# Minibinder edits against an apoptosis-inducing TAF9-like domain 1 family protein

The target was an apoptosis-inducing TAF9-like domain 1 family protein from Eurotiomycetidae, possibly a single domain of it.

Target sequence: MASNDEDAQGTRKQLKAMLWYTLGNLTREHADLFDTEVTPQFIAGLVEITWAQLETVGQDLEMFANHAGRSTINASDVLLLARRNEGLESILREYNDSLEAEREKRASSKNKQ

Starting binder sequence: MSRKEKLFERAKEELSKEVKNPALREAVDSAVEAFQKAAKEKGLSDDEARIFAAAIGYPLARAISELES

A model of the two together, with the target as the first chain:
Amino acid sequence: MASNDEDAQGTRKQLKAMLWYTLGNLTREHADLFDTEVTPQFIAGLVEITWAQLETVGQDLEMFANHAGRSTINASDVLLLARRNEGLESILREYNDSLEAEREKRASSKNKQ
Amino acid sequence: MSRKEKLFERAKEELSKEVKNPALREAVDSAVEAFQKAAKEKGLSDDEARIFAAAIGYPLARAISELES
Repeated sequence: MASNDEDAQGTRKQLKAMLWYTLGNLTREHADLFDTEVTPQFIAGLVEITWAQLETVGQDLEMFANHAGRSTINASDVLLLARRNEGLESILREYNDSLEAEREKRASSKNKQ
Repeated sequence: MSRKEKLFERAKEELSKEVKNPALREAVDSAVEAFQKAAKEKGLSDDEARIFAAAIGYPLARAISELES
């Protein structure tokens, strides 16, 4: 049930503000280490690119779930986002497999008599 | 560091390799941190937030790297 669309809207505003704050601060702190001009337009461009990618990611995750016959996004869909970098995907899959193994152990312990 | 923390650090290192400019690498790192925080605020565990943030950080790193070339 997706009755919490206001939560998604609030989260979006919070993420964008965090991106402005974080990207701006870090870029300015490192400006003298790089021969790169850091302007409000540069930071705005980074935020816009990041935001556009978040929208694309959301669409891709929905497509991955739908292709698998699901309406709910799961970890396998998230791992597919990294599919074109085999090293990264392998690391994240290892991490996720470890997490699933821990969940199996805990479920087995709770089911014991 | 725990094994899971080491895996996450390796994942961030792989993301960093997508981008050559050091300032833009820091931007990717900052975005991943922001994604982690947002994921945890939406109820994901620390582990889930790390996996999610690194995974969505990849298309961002690719988009940023296209600006370099």

Binding was never measured; all structures and outcomes here are computed predictions.

## F35I

F35I, in the binder's second helix, was predicted to bind better than the starting design. Isoleucine kept the phenylalanine's contacts with target Thr50 and Leu54, and binder Ile56 now also reached Leu54, suggesting that a smaller hydrophobic side chain let the helices settle closer. This mutant became the reference, the best design so far and the base for further edits.

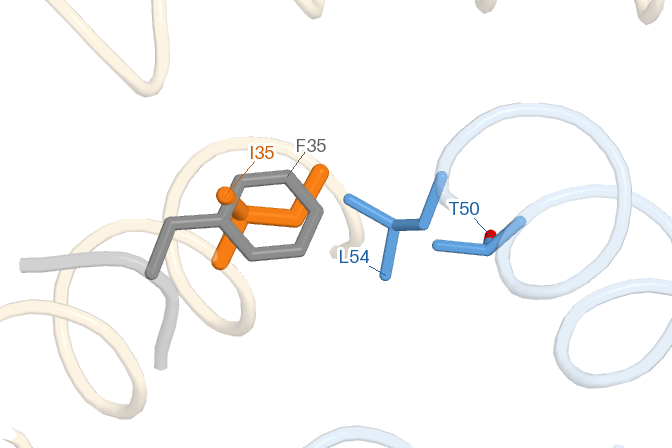
F35I beside target Thr50 and Leu54, with the old side chain gray, the new one orange and target residues blue. The close-ups each come from a single predicted structure, whose polar contacts are dashed; the text follows the consensus of the predictions, so the two can differ.

## E26D

Computed binding was essentially unchanged by E26D. The shorter acid, in the second helix, touched target His30 where glutamate had touched Phe34. The edit was not kept.

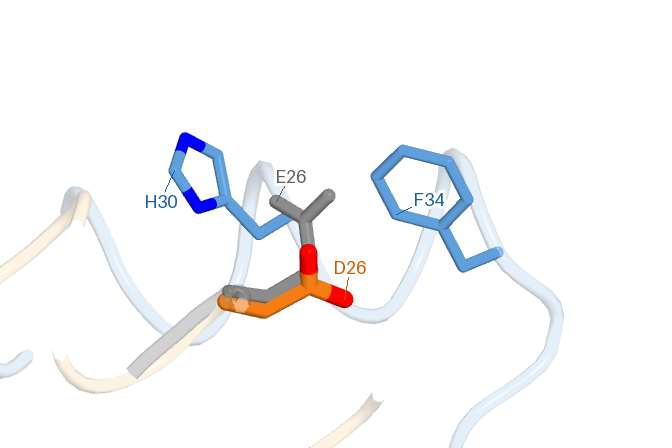
E26D with target His30 and Phe34.

## L7V/Y58N

Computed binding went down sharply with L7V/Y58N. In the first helix, Leu7 had lain against target Ile91, Glu94 and Tyr95; valine reached only Tyr95. In the third, Asn58 hydrogen-bonded to the target's Leu81 backbone but gave up the tyrosine's contacts with Arg84 and Asn85. Either side chain may have buried too little surface, and both edits were discarded.

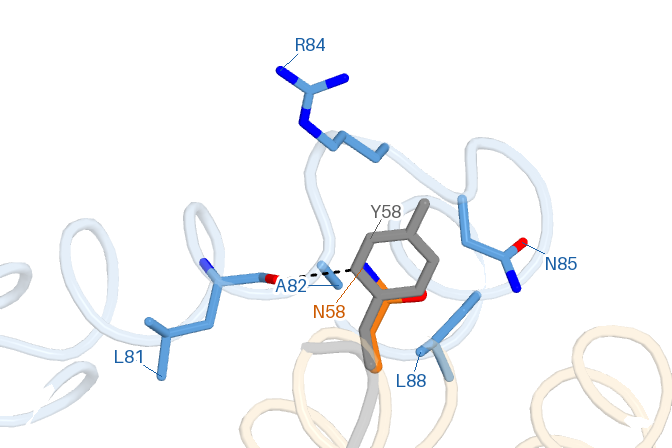
Y58N with target Leu81, Ala82, Arg84, Asn85 and Leu88.

## R50M

R50M, in the third helix, was computed to be strongly unfavorable and was dropped. Methionine still lay against target Tyr95 but lacked the arginine's hydrogen bond to it. That difference alone did not establish the cause of so large an effect.

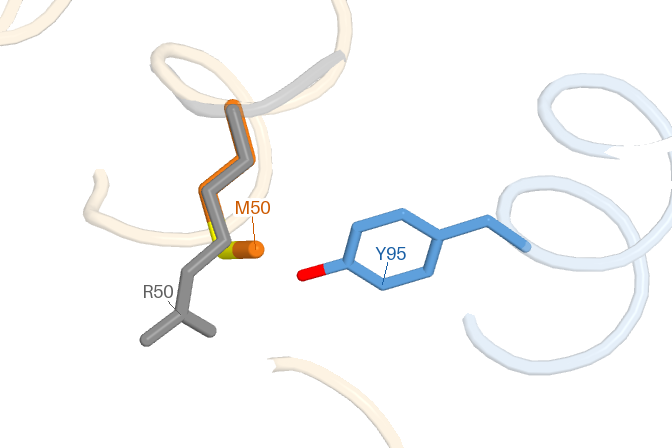
R50M beside target Tyr95.

## E14Q/E33Y/L60S

By the model, E14Q/E33Y/L60S was far less likely to bind. It could not be placed reliably on the target and was set aside. In the reference, binder Glu14 had touched target Leu88, Glu33 had touched Leu26, and Leu60 had covered Ile49, Thr50 and Gln53. Serine may have been too small and polar for that last patch, though its effect was not isolated.

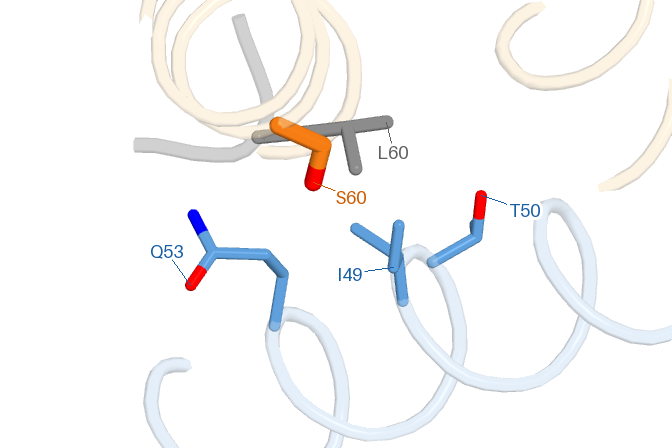
L60S with target Ile49, Thr50 and Gln53.

## E33R/I51A/L60E

E33R/I51A/L60E was expected to hurt greatly and was rejected. Its bound arrangement was too uncertain to assign contacts. The edits reversed a charge beside target Leu26, trimmed the isoleucine that had met target Tyr95 and Asn96, and put an acid where binder Leu60 had been. Losing either hydrophobic side chain could have contributed.

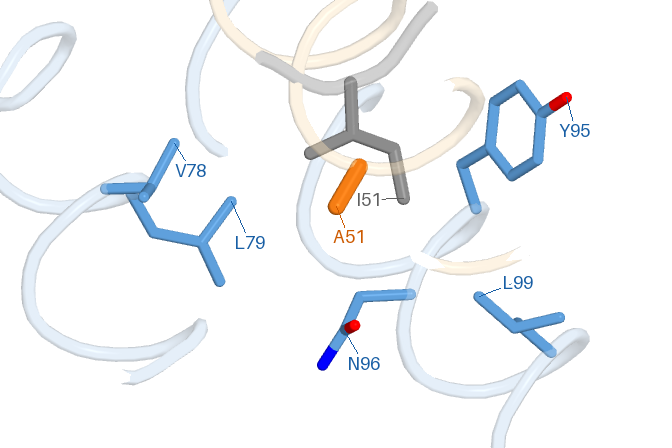
I51A, overlaid on the earlier design's pose, with target Val78, Leu79, Tyr95, Asn96 and Leu99.

## A38L/L60V

Computed binding went up with A38L/L60V, which became the reference. In the second helix, Ala38 had touched only target Met18, whereas leucine also reached Leu19 and Thr22. In the third, Val60 retained target Gln53 but withdrew from Ile49 and Thr50. Fuller coverage of the greasy Met18 patch was a plausible source of the gain, although the edits were not tested separately.

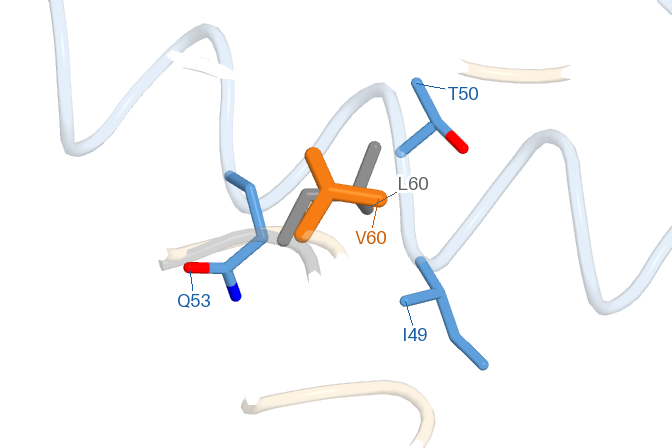
L60V with target Ile49, Thr50 and Gln53.

## S16K/A23I/E26I

The S16K/A23I/E26I mutant was predicted to bind better, and all three edits were carried into the new reference. Binder position 16 had no stable target contact before or after. Early in the second helix, Ile23 reached target Thr36 and Phe42, which alanine had not consistently touched. Ile26 exchanged the glutamate's hydrogen bond to target His30 for packing against His30 and Phe34. Nonpolar side chains probably suited this aromatic patch, but no single edit could be credited.

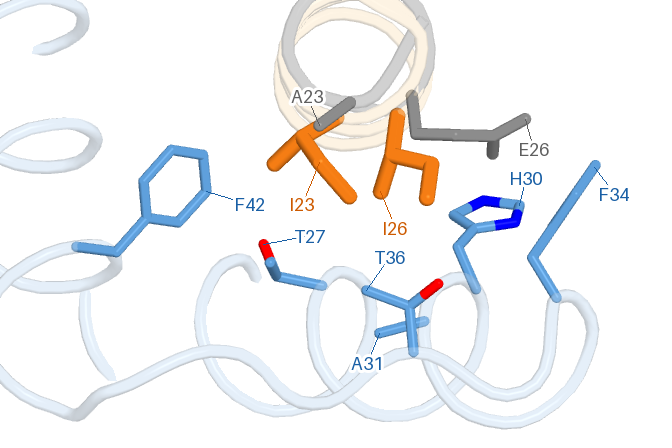
E26I and A23I with target Thr27, His30, Ala31, Phe34, Thr36 and Phe42.

## R3K/K4R/S30A

R3K/K4R/S30A was computed to be roughly neutral and was not adopted. Binder Arg4 kept the salt bridge to target Glu102 and added contacts with Ser98 and Leu99, but binder positions 3 and 10 lost their salt bridges to target Glu94. These changes may have offset each other. Binder Ala30 touched target Leu26 and Thr27, as serine had.

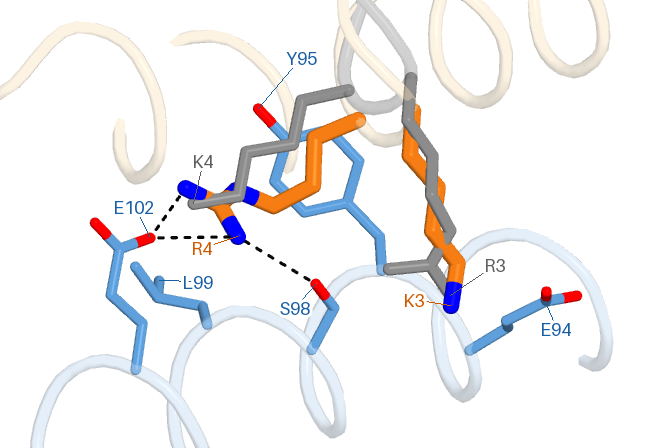
K4R and R3K with target Glu94, Tyr95, Ser98, Leu99 and Glu102.

## E41K

E41K left computed binding about the same, so the reference stood. Both side chains rested against target Met18, suggesting that this second-helix position contributed through its aliphatic stem regardless of charge.

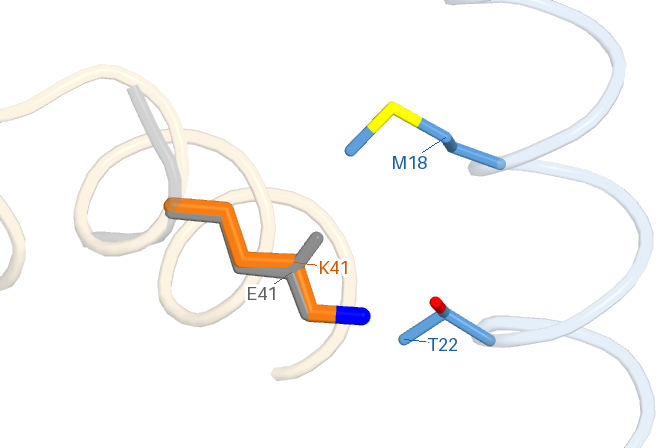
E41K with target Met18 and Thr22.

## A34I/A55Y

A34I/A55Y was predicted to bind much worse and was discarded; the model found no dependable placement for it. Binder Ala34 had sat against target Thr22 and Leu23, and binder Ala55 against Val78 and Leu81. Where a methyl group already reached the target, there may have been no room for more bulk.

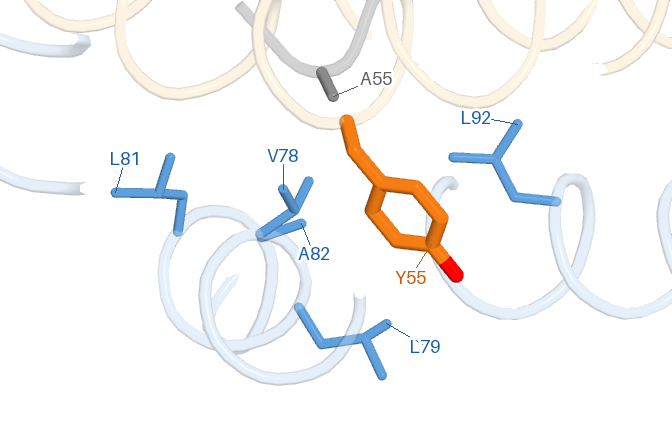
A55Y with target Val78, Leu79, Leu81, Ala82 and Leu92.

## A27S/A34I/R50K

A27S/A34I/R50K was expected to hurt substantially and was not retained. Binder Ser27 lost the alanine's packing against target Phe42 and Leu46, while Ile34 met target Met18 and Leu19 instead of Thr22 and Leu23. Binder Lys50 touched target Tyr95 without a hydrogen bond. Both mutants carrying A34I fared poorly, consistent with crowding, but neither isolated it.

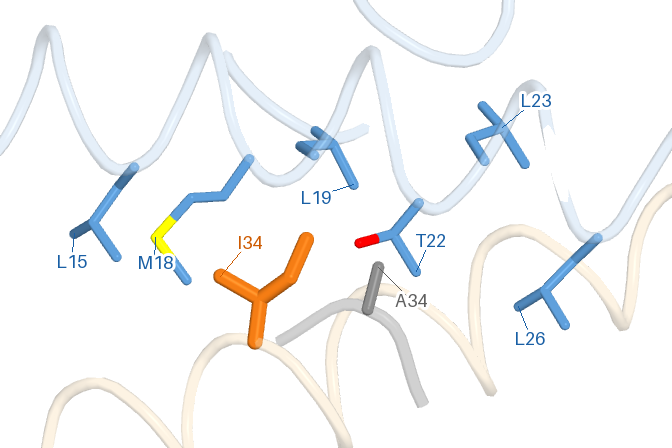
A34I with target Leu15, Met18, Leu19, Thr22, Leu23 and Leu26.

## E18Y/I51K

Computed binding fell steeply with E18Y/I51K, and the reference was unchanged. Binder Tyr18 preserved the hydrogen bond to target Asn85. Lys51 still touched target Tyr95 and now hydrogen-bonded to Asn96, but binder Asp47 lost its hold on Tyr95. Burying a charge in place of isoleucine may have been costly, though E18Y could also have contributed.

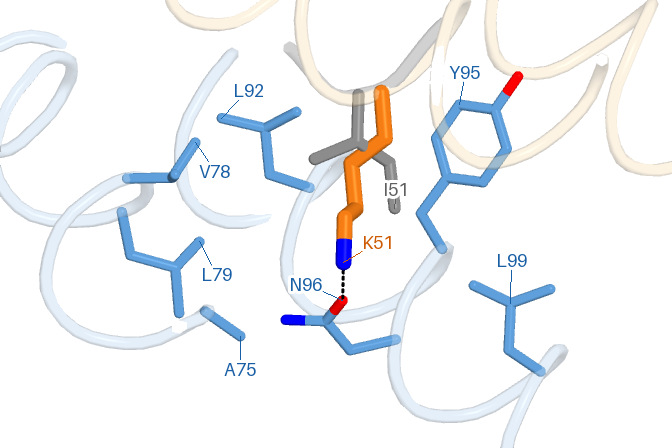
I51K with target Ala75, Val78, Leu79, Leu92, Tyr95, Asn96 and Leu99.

## I23V/A31P/A63Y

The model rated I23V/A31P/A63Y far less likely to bind, and it was dropped. Binder Val23 no longer reached target Thr36 or Phe42, and Tyr63 met target Ile49 where alanine had met Gln53. Pro31 pressed against target Leu23, Leu46 and Thr50, but proline lacks a backbone amide hydrogen and may have distorted the second helix. Consistent with this, binder Leu24 and Ala27 also left target Phe42.

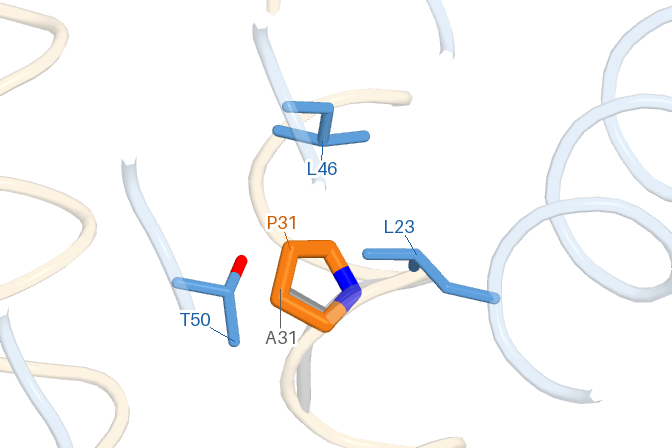
A31P with target Leu23, Leu46 and Thr50.

## D47H/Y58F/P59F

D47H/Y58F/P59F, all in the third helix, was computed to be highly unfavorable and was not kept. His47 lost the aspartate's hydrogen bond and packing with target Tyr95, and Phe58 lost the tyrosine's contact with target Arg84. Phe59 lay against target Gln53, Val57 and Leu81, which proline had only grazed. Its bulk may have displaced other contacts, as binder Glu18 also lost its hydrogen bond to target Asn85.

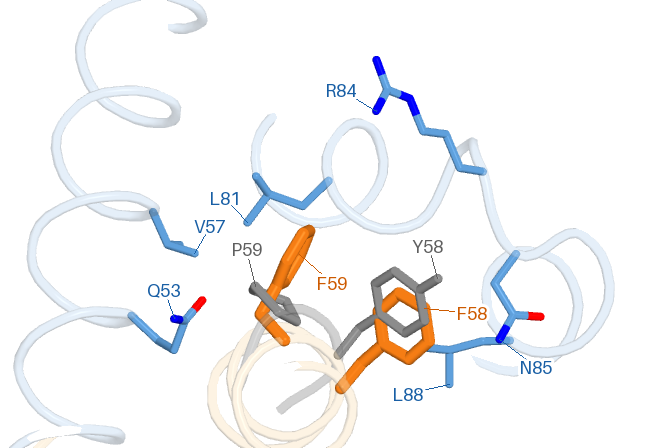
Y58F and P59F with target Gln53, Val57, Leu81, Arg84, Asn85 and Leu88.

## R50S

R50S was predicted to bind about as well as the reference and was not adopted. Like methionine earlier, serine touched target Tyr95 without hydrogen-bonding to it. That bond therefore appeared dispensable, at least in this reference, and the contacts left the R50M result unexplained.

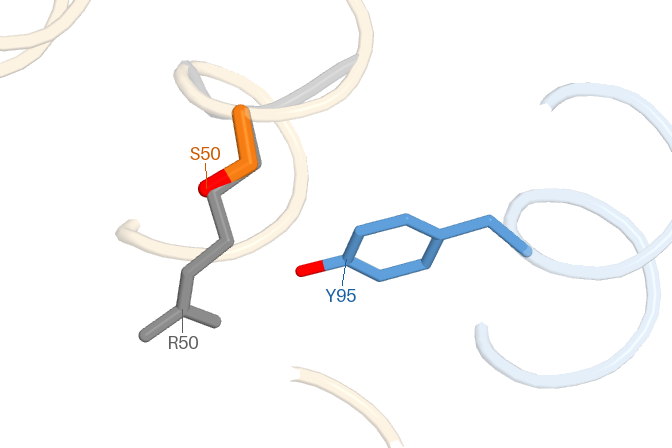
R50S beside target Tyr95.

## I35G

Computed binding went down markedly with I35G, which was rejected. Glycine lost the isoleucine's contacts with target Thr50 and Leu54, probably leaving a cavity and loosening the second helix. Together with F35I, this suggested a need for a medium-sized hydrophobic side chain.

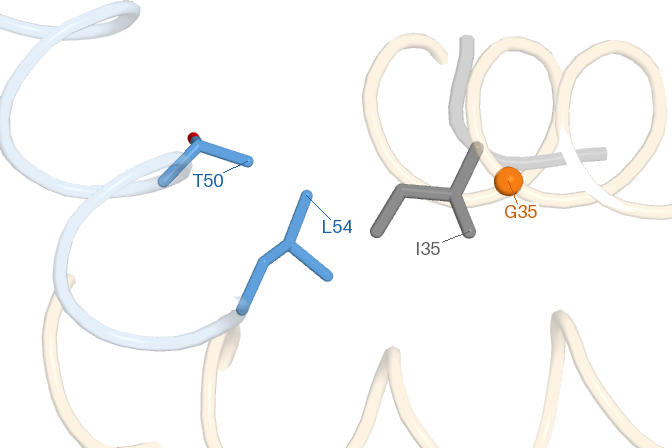
I35G with target Thr50 and Leu54.

## E14V

E14V was expected neither to help nor to hurt, and was not kept. Valine maintained this first-helix contact with target Leu88 while losing Gly87, so the glutamate's charge seemed unimportant.

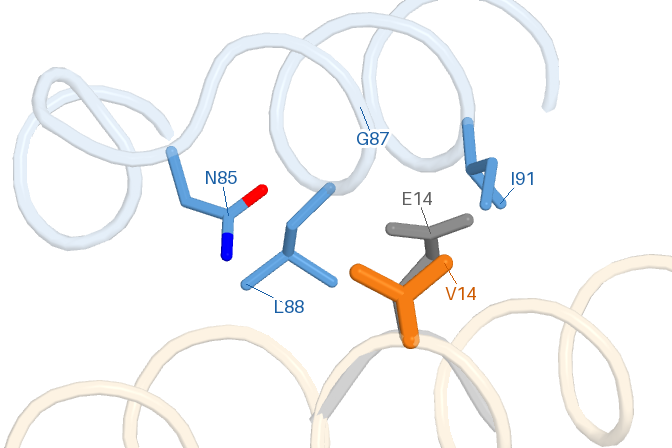
E14V with target Asn85, Gly87, Leu88 and Ile91.

## Final design and target preferences

The best design carried S16K/A23I/E26I/F35I/A38L/L60V. It was predicted to bind far better than the starting design, with a confidently modelled interface.

Final binder sequence: MSRKEKLFERAKEELKKEVKNPILRIAVDSAVEAIQKLAKEKGLSDDEARIFAAAIGYPVARAISELES

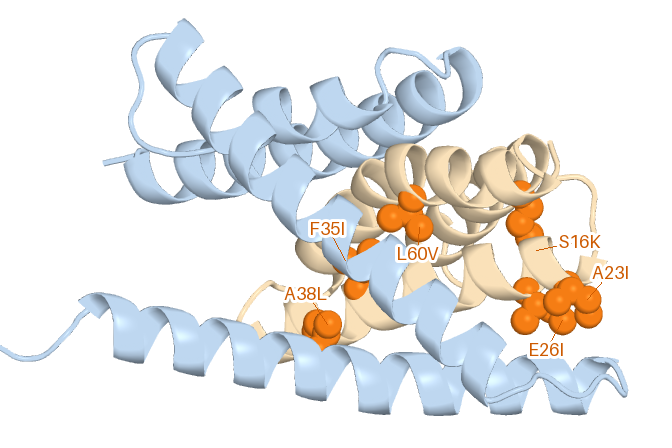
The final complex, with the target pale blue, the binder pale orange and side chains that differ from the start as orange spheres.

The predictions favored hydrophobic side chains of well-matched size along the binder's second helix. The clearest case was Ile35 against target Thr50 and Leu54, preferred over both phenylalanine and glycine. Combined edits also supported Leu38 against target Met18 and Leu19, and Ile23 and Ile26 against the aromatic patch of target His30, Phe34 and Phe42.

Elsewhere, the favored designs kept binder Leu7 and Ile51 against target Tyr95, Asp47 hydrogen-bonded to it, and Tyr58 across target Arg84, Asn85 and Leu88. They had a nonpolar residue at binder position 60, alanines at 27, 34 and 55, and basic first-helix residues facing target Glu94 and Glu102. Binder positions 14 and 41 tolerated substitution, and position 50 accepted serine.

The predictions argued directly against glycine at binder position 35 and methionine at 50. Less certainly, because the edits came in groups, they disfavored bulk at 34, 55 and 59, proline at 31, smaller residues at 7 and 58, and polar or charged residues at 27, 51 and 60.